Shaping a minibinder against ScmD

The surface this binder covers on ScmD, a SynChlorMet cassette protein from Euryarchaeota, is a stretch of strands and loops with helices alongside. The binder, 82 residues long, lays its own helices across the strands and pairs a short strand with one of them. Nothing here is measured in a lab: structures and outcomes alike are computed.

Target sequence: MKYSQLPVANPSIVFREELDDWALLFDPDTGEAYGINPVGAYIWKELGGSKNFTDLIDKLRSVFDEMPETASGDVAAFLDDLVARGYAGFEVNRA

Starting binder: RSIFDFFDSLRLTPRQEREFRRGRRAVWREIRRLARRSPNPFGVFLSEEEMLEIIRRNLDVFKDAFGDPEAFFEALEAYLRQ

The two are predicted to dock like this:
Amino acid sequence: MKYSQLPVANPSIVFREELDDWALLFDPDTGEAYGINPVGAYIWKELGGSKNFTDLIDKLRSVFDEMPETASGDVAAFLDDLVARGYAGFEVNRA
Amino acid sequence: RSIFDFFDSLRLTPRQEREFRRGRRAVWREIRRLARRSPNPFGVFLSEEEMLEIIRRNLDVFKDAFGDPEAFFEALEAYLRQ
């Protein structure tokens, strides 16, 4: 549910800004796409820029005026879905 | 190979570009409608087949850009199957 470390964007996923600040996360290997709204696009971009989950949530609440009280849970579920679909993941150490 | 690689491959005149943008807006209107029904407040996940069906339902908006919207759609499908 709560991440101590944010997942890293899969470099194979293409981010395309489309219309009216909506965007696509596109997987060229499967043809699948995630149509994401402006908040979702911000979250995607911040996977490389925020220190951790708490930092991300704080930024979201400062940037977007109408974040619901459920925002933390909603963001965690969104990140879980990205990881489950292979759009994001965690670094793996190698020996 | 993606739907968006196919779109980027099109060499469009300024008139065709204007008509193509209208088609894209119609497709995005449908995607936004689906996202409002999604339990995910940040967006909606779409398979390639779902994306193709959205485009198919809106082919008439593309007709002014491409002349023959069915031929346009067949070319898109052929591109994706390679």
């Amino acid at each position: 549910m709560k991440y101590s470390q944010l997942p890293v964007a899969n470099p194979s996923i293409v981010f395309r800004e489309e219309l009216d600040d909506w965007a696509l996360l596109f997987d060229p290997d499967t043809g699948e796409a995630y149509g994401i709204n402006p908040v979702g696009a911000y979250i995607w971009k911040e996977l490389g820029g925020s220190k951790n989950f708490t930092d991300l949530i704080d930024k979201l609440r400062s940037v977007f005026d109408e974040m619901p009280e459920t925002a933390s849970g909603d963001v965690a579920a969104f990140l879980d879905d990205l990881v489950a679909r292979g759009y994001a993941g965690f670094e793996v150490n190698r020996a | 190979r993606s739907i968006f690689d196919f779109f980027d491959s099109l060499r469009l005149t300024p008139r065709q570009e204007r008509e193509f943008r209208r088609g894209r807006r119609a497709v995005w209107r449908e995607i936004r409608r689906l996202a409002r029904r999604s339990p995910n407040p940040f967006g909606v996940f779409l398979s390639e087949e779902e994306m193709l069906e959205i485009i198919r339902r809106n082919l008439d908006v593309f007709k002014d850009a491409f002349g023959d919207p069915e031929a346009f759609f067949e070319a898109l499908e052929a591109y994706l199957r390679q």

Every mutation is in the binder. Each design is built on and compared with the baseline, the best design so far.

1. Q: Is the variant with F to G at position 42 predicted to bind worse than the baseline? A: Yes, far worse. The binder's F42 sits in a loop, hydrogen bonds to target N37 through its backbone, and nestles among target V39, G40, I43, D74, V75 and F78. Glycine yields no reliable pose, plausibly because it empties this largely hydrophobic pocket and loosens the loop.

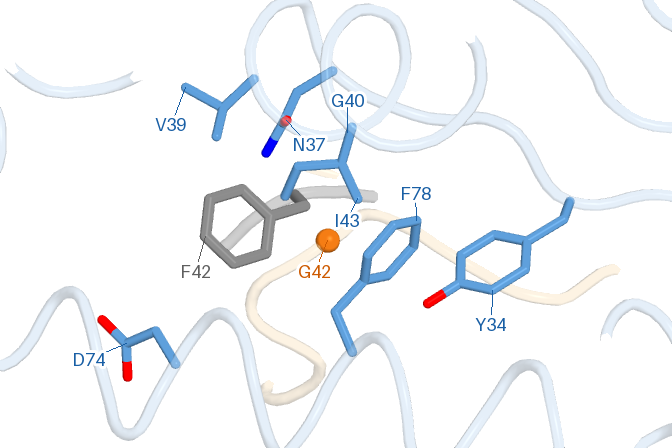
F to G at position 42 near target N37, V39, I43 and F78, with the old side chain gray, the new one orange and target residues blue, as in all close-ups. Each close-up shows one of several predicted models, with close polar atoms joined by dashes; the description keeps to bonds found in a majority of the models.

2. Q: Which way does predicted affinity move with R to H at position 1 and F to P at position 42? A: Sharply downward. The binder's R1 only grazes target P28, so losing the pocket-filling ring is the likelier cause, though the mutations are not separated. Again, no trustworthy pose emerges.

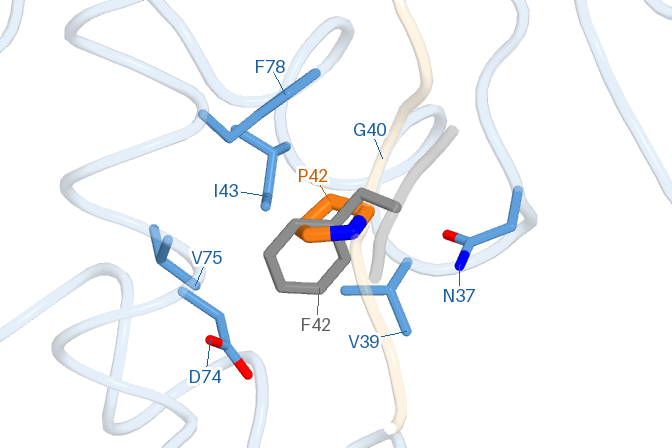
F to P at position 42, with target N37, V39, I43 and F78.

3. Q: What happens to modelled binding with R to K at position 32? A: It is roughly unchanged. On the binder's second helix, lysine reproduces arginine's salt bridge with target D20 and its contact with target W22. Either long, positive side chain seems to serve.

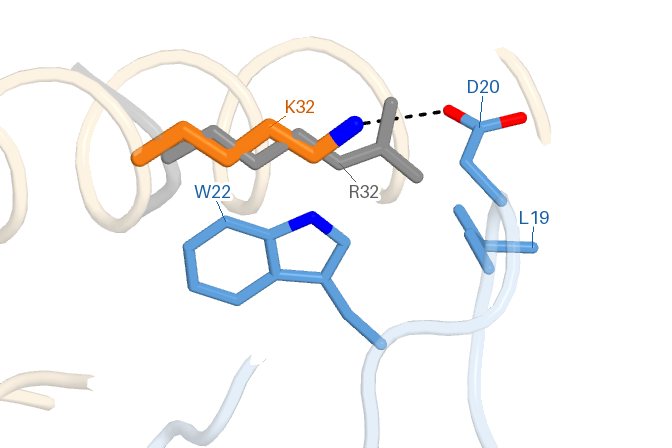
R to K at position 32, with target D20 and W22.

4. Q: How would you characterise the predicted outcome of S to N at position 2 with W to L at position 28? A: Improved binding. In the opening loop, asparagine keeps serine's contact with target F26 and adds a hydrogen bond to the backbone of target P28. On the second helix, leucine retains target E18, L19 and W22 but gives up A23 and L24. Binder M51 also gains contact with target A33. The hydrogen bond may explain the gain, but neither mutation is tested alone here. Both enter the baseline.

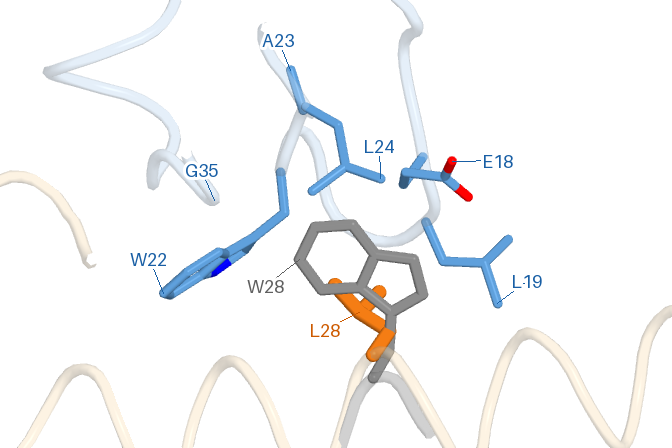
W to L at position 28, with target E18, L19, W22, A23 and L24.

5. Q: Is R to K at position 32 with E to Q at position 48 predicted to help, hurt or be neutral? A: Neutral. Lysine again holds target D20 and W22, while glutamine on the third helix rests against target G31 as glutamate did, suggesting that charge is dispensable. Binder L28 loses target E18 and binder M51 loses target A33, at no evident cost.

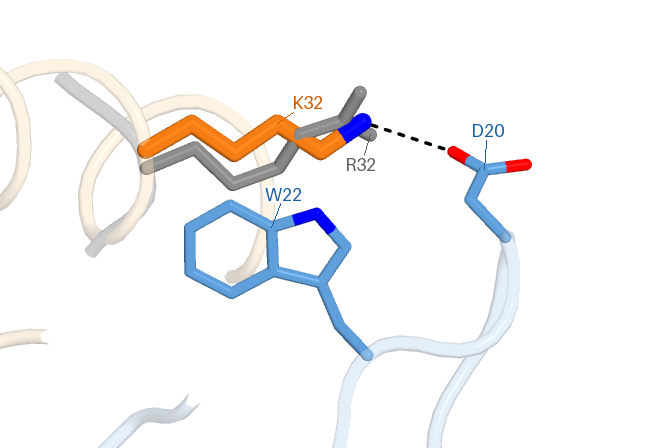
R to K at position 32, beside target D20 and W22.

6. Q: Does S to T at position 47 enhance predicted affinity over the baseline? A: No, it is comparable. Both side chains only brush target E32 from a loop, leaving threonine's extra methyl little to do.

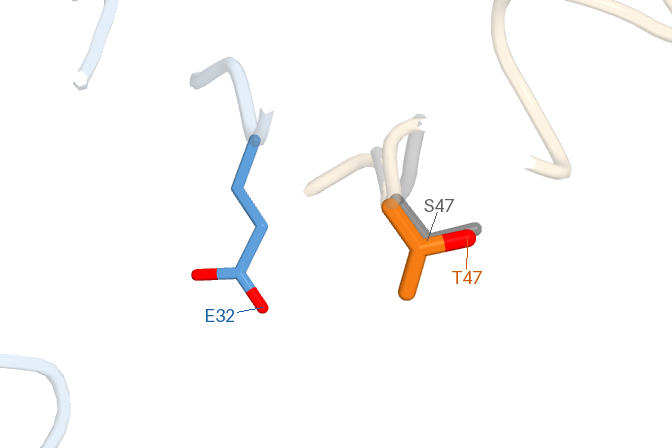
S to T at position 47, with target E32.

7. Q: Is the variant with F to L at position 4 expected to bind worse than the baseline? A: No, better. On the first helix, phenylalanine touches target R16, L24 and F26; leucine keeps R16 and F26 but trades L24 for V14. A smaller, branched hydrophobe may fit this strand surface more comfortably. L4 joins the baseline.

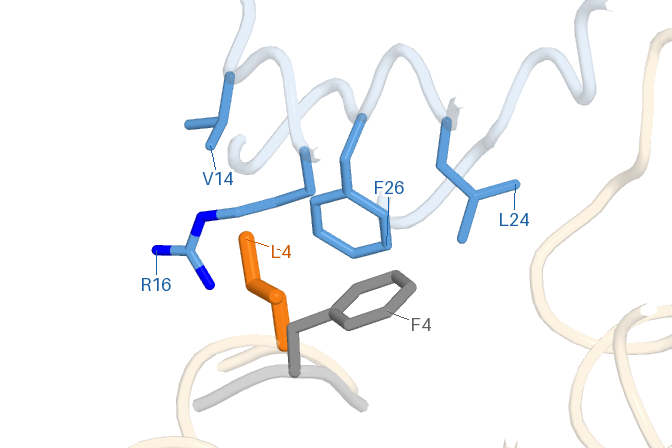
F to L at position 4, with target V14, R16, L24 and F26.

8. Q: Where does computed affinity go with D to E at position 8? A: It stays about level. The longer acid on the first helix preserves the salt bridge with target R16, although binder L4 loses touch with that arginine. Either length appears workable.

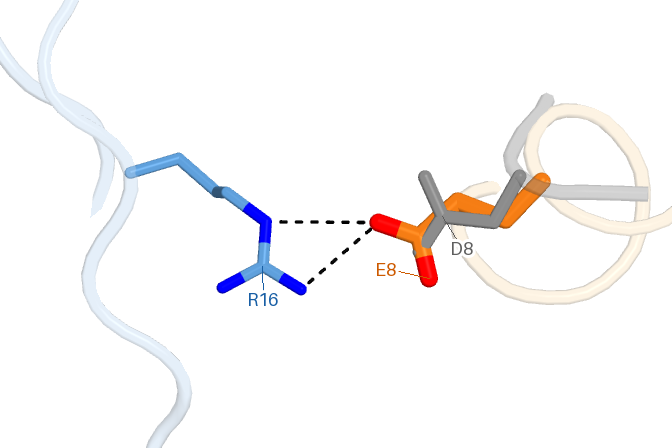
D to E at position 8, with target R16.

9. Q: What happens to predicted binding with F to V at position 42? A: It gets weaker. Valine keeps the backbone bond to target N37, but within the pocket it reaches only F78. Binder N40 also shifts its hydrogen bond from target Y34 to the backbone of target D74. Being hydrophobic seems insufficient without the size to fill the space.

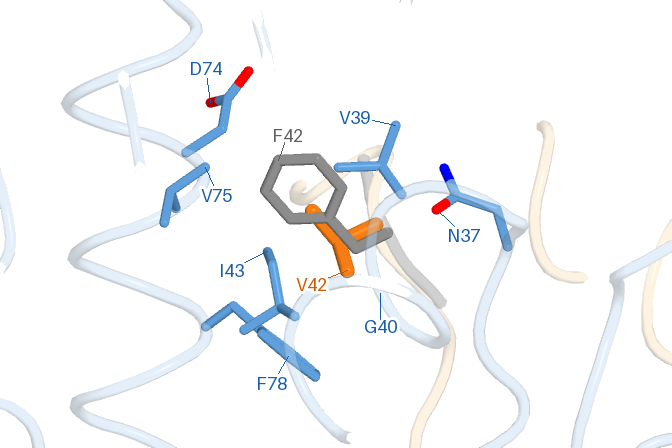
F to V at position 42, with target N37, V39, I43 and F78.

10. Q: How does R to L at position 21 fare in the prediction? A: Binding is essentially unchanged. Neither side chain at this second-helix position makes lasting contact with the target, so the swap has little to act on.

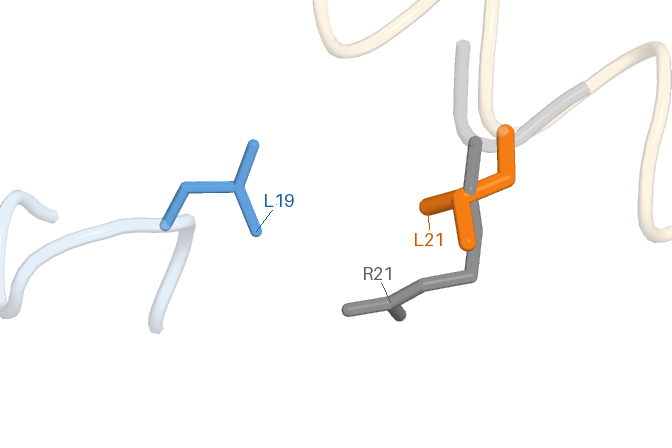
R to L at position 21, with target L19.

11. Q: Does N to L at position 2 with L to M at position 28 help, hurt or leave modelled binding alone? A: It hurts. Leucine at 2 keeps target F26 and P28 and adds V14, but cannot make asparagine's hydrogen bond to the P28 backbone. Methionine at 28 keeps target E18 and W22 while exchanging L19 for L24. The lost hydrogen bond is a reasonable suspect, though either mutation could be responsible.

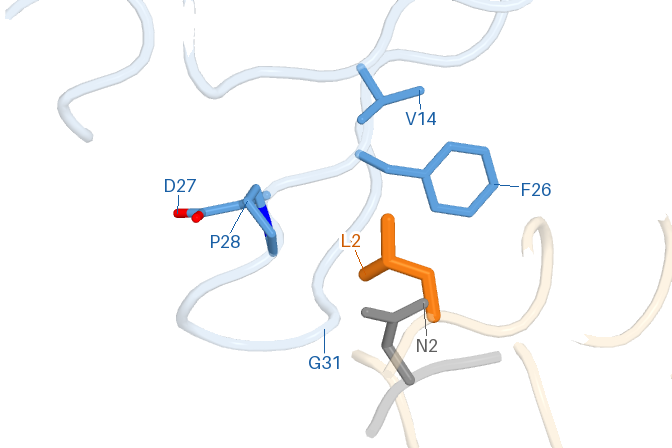
N to L at position 2, with target V14, F26 and P28.

12. Q: Does V to F at position 44 raise predicted affinity above the baseline? A: No, it lowers it. The binder's strand keeps its backbone hydrogen bond to target G35, and binder M51 gains contact with target E32. These contacts do not explain the drop; perhaps compact, strand-friendly valine supports the local fold better.

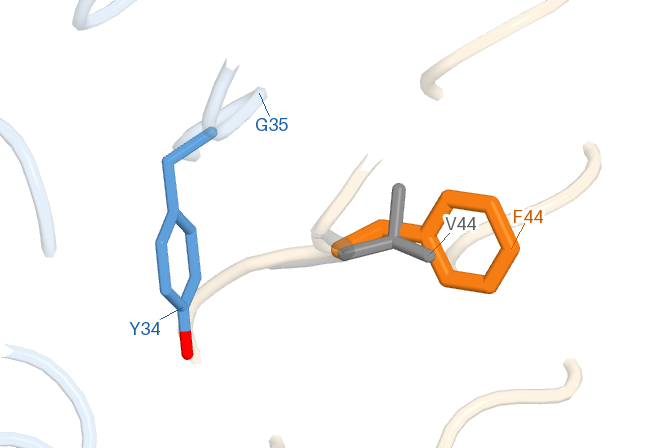
V to F at position 44, with target Y34 and G35.

13. Q: Is the variant with F to L at position 45 predicted to bind worse? A: No, it is about equivalent. On the binder's strand, leucine still lies against target E32, Y34 and R85, losing only Y87. This patch apparently does not require a ring.

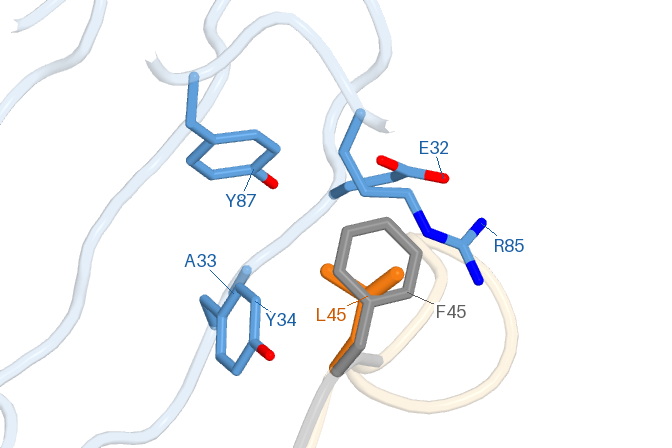
F to L at position 45, with target E32, Y34, R85 and Y87.

14. Q: Which way does expected affinity move with F to E at position 42? A: Far downward. Glutamate keeps the backbone bond to target N37 and touches V39 and F78, but loses G40, I43, D74 and V75. Placing a negative charge in a greasy pocket, near acidic D74, probably explains why it fares worse than valine.

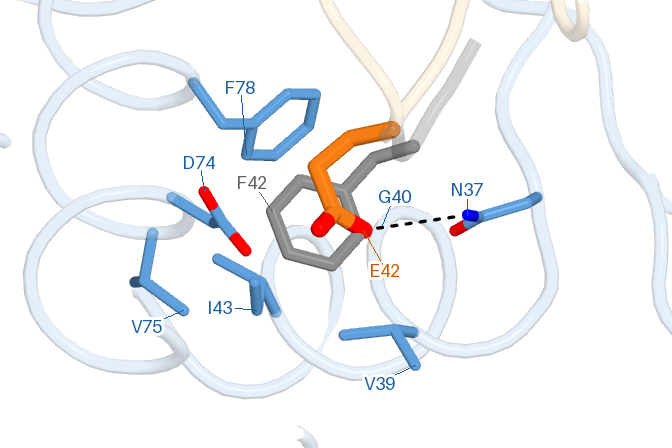
F to E at position 42, with target V39, I43, D74 and F78.

15. Q: What happens to computed binding with R to L at position 25? A: Very little. Leucine on the second helix leans on target L19 just as arginine did, suggesting that this contact relies on hydrocarbon rather than charge. Binder L28 loses target W22 without apparent penalty.

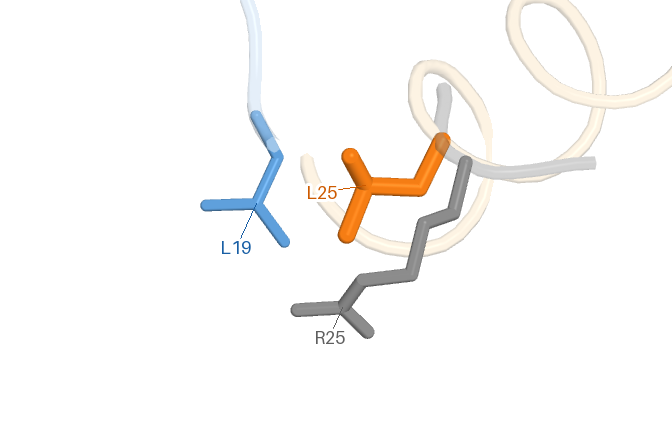
R to L at position 25, with target L19.

16. Q: What is the predicted outcome of A to I at position 35? A: Impaired binding. Alanine on the second helix touches target W22; isoleucine also reaches target G35 and I36, while binder L28 loses target L19. The added bulk may nudge the helix out of place, so extra contact need not mean a better fit.

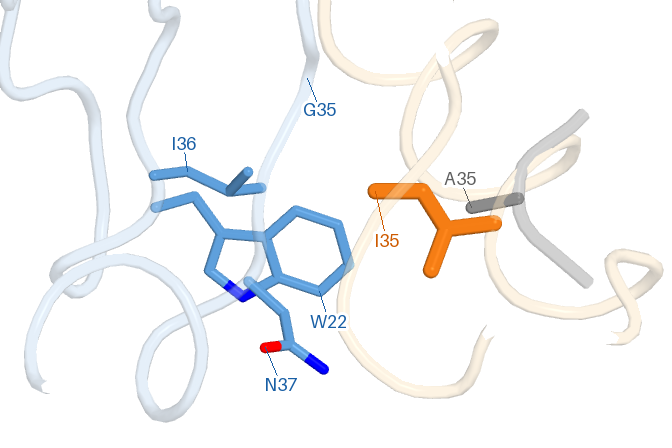
A to I at position 35, with target W22, G35 and I36.

17. Q: Is R to K at position 32 with N to S at position 40 expected to help, hurt or be neutral? A: Neutral. Lysine once more preserves the contacts with target D20 and W22. In the loop, serine only skims target Y34, so asparagine's hydrogen bond to it appears expendable.

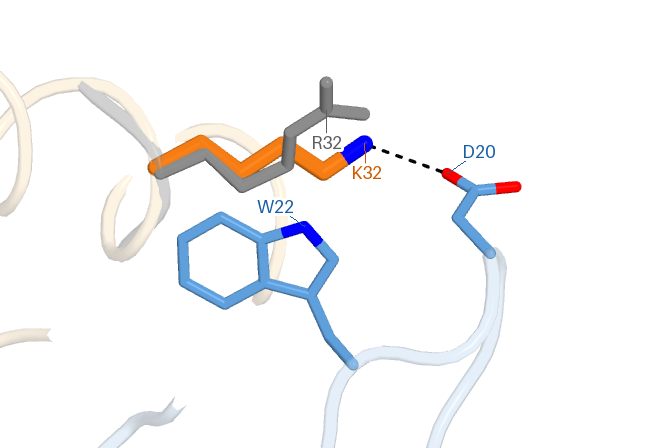
R to K at position 32, alongside target D20 and W22.

18. Q: Does L to W at position 28 enhance predicted affinity over the baseline? A: Yes, it does. Tryptophan keeps target E18, L19 and W22, extends to A23, L24 and G35, and hydrogen bonds to E18. Its broad ring and polar NH seem well matched to this mixed surface. Binder N2 loses its packing against target P28 but retains the hydrogen bond. W28 is kept, and its return suggests that N2 drove the gain in design 4.

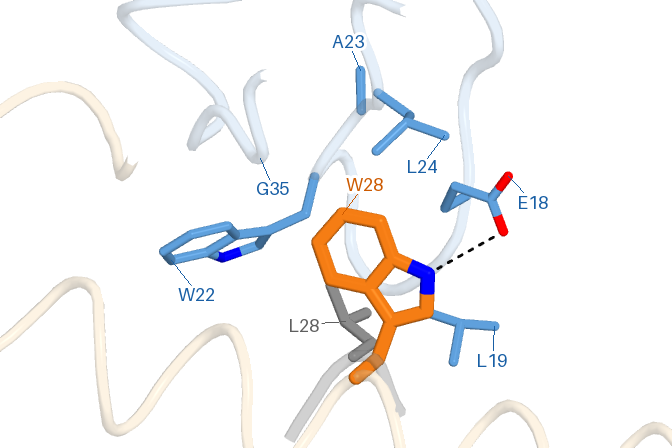
L to W at position 28, with target E18, W22, L24 and G35.

Design 18 is the best overall, predicted to bind far better than the start and with a confidently modelled interface. Its only net mutations are S to N at position 2 and F to L at position 4.

Final binder: RNILDFFDSLRLTPRQEREFRRGRRAVWREIRRLARRSPNPFGVFLSEEEMLEIIRRNLDVFKDAFGDPEAFFEALEAYLRQ

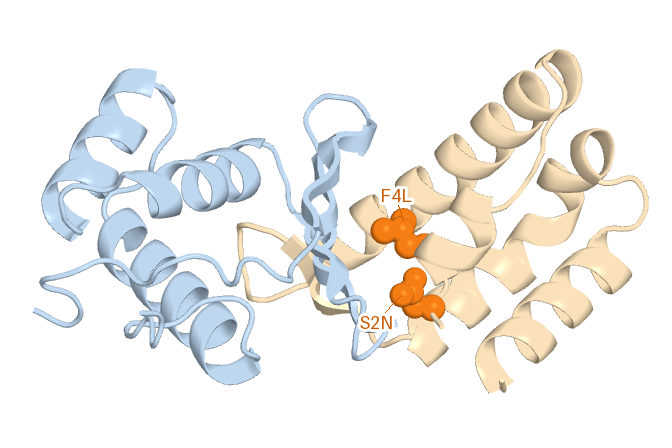
The final complex, with the target pale blue, the binder pale orange and side chains that differ from the start as orange spheres.

So what does ScmD want? The predictions favor, above all, phenylalanine at binder position 42, filling the pocket around target V39, I43, V75 and F78. They favor tryptophan at 28 against target E18 through L24, leucine at 4 beside target V14 and F26, and probably asparagine at 2 for its bond to the target P28 backbone.

Binder positions 44 and 46 pair their backbones with target G35 and A33, while 45 accepts phenylalanine or leucine. Either acid at 8 pairs with target R16, and arginine or lysine at 32 with target D20, though neither charge is tested by removal. Positions 21, 25, 40, 47 and 48 tolerate the substitutions tried. The predictions argue against small or charged residues, and probably proline, at 42, and against extra bulk in place of the binder's A35 or V44.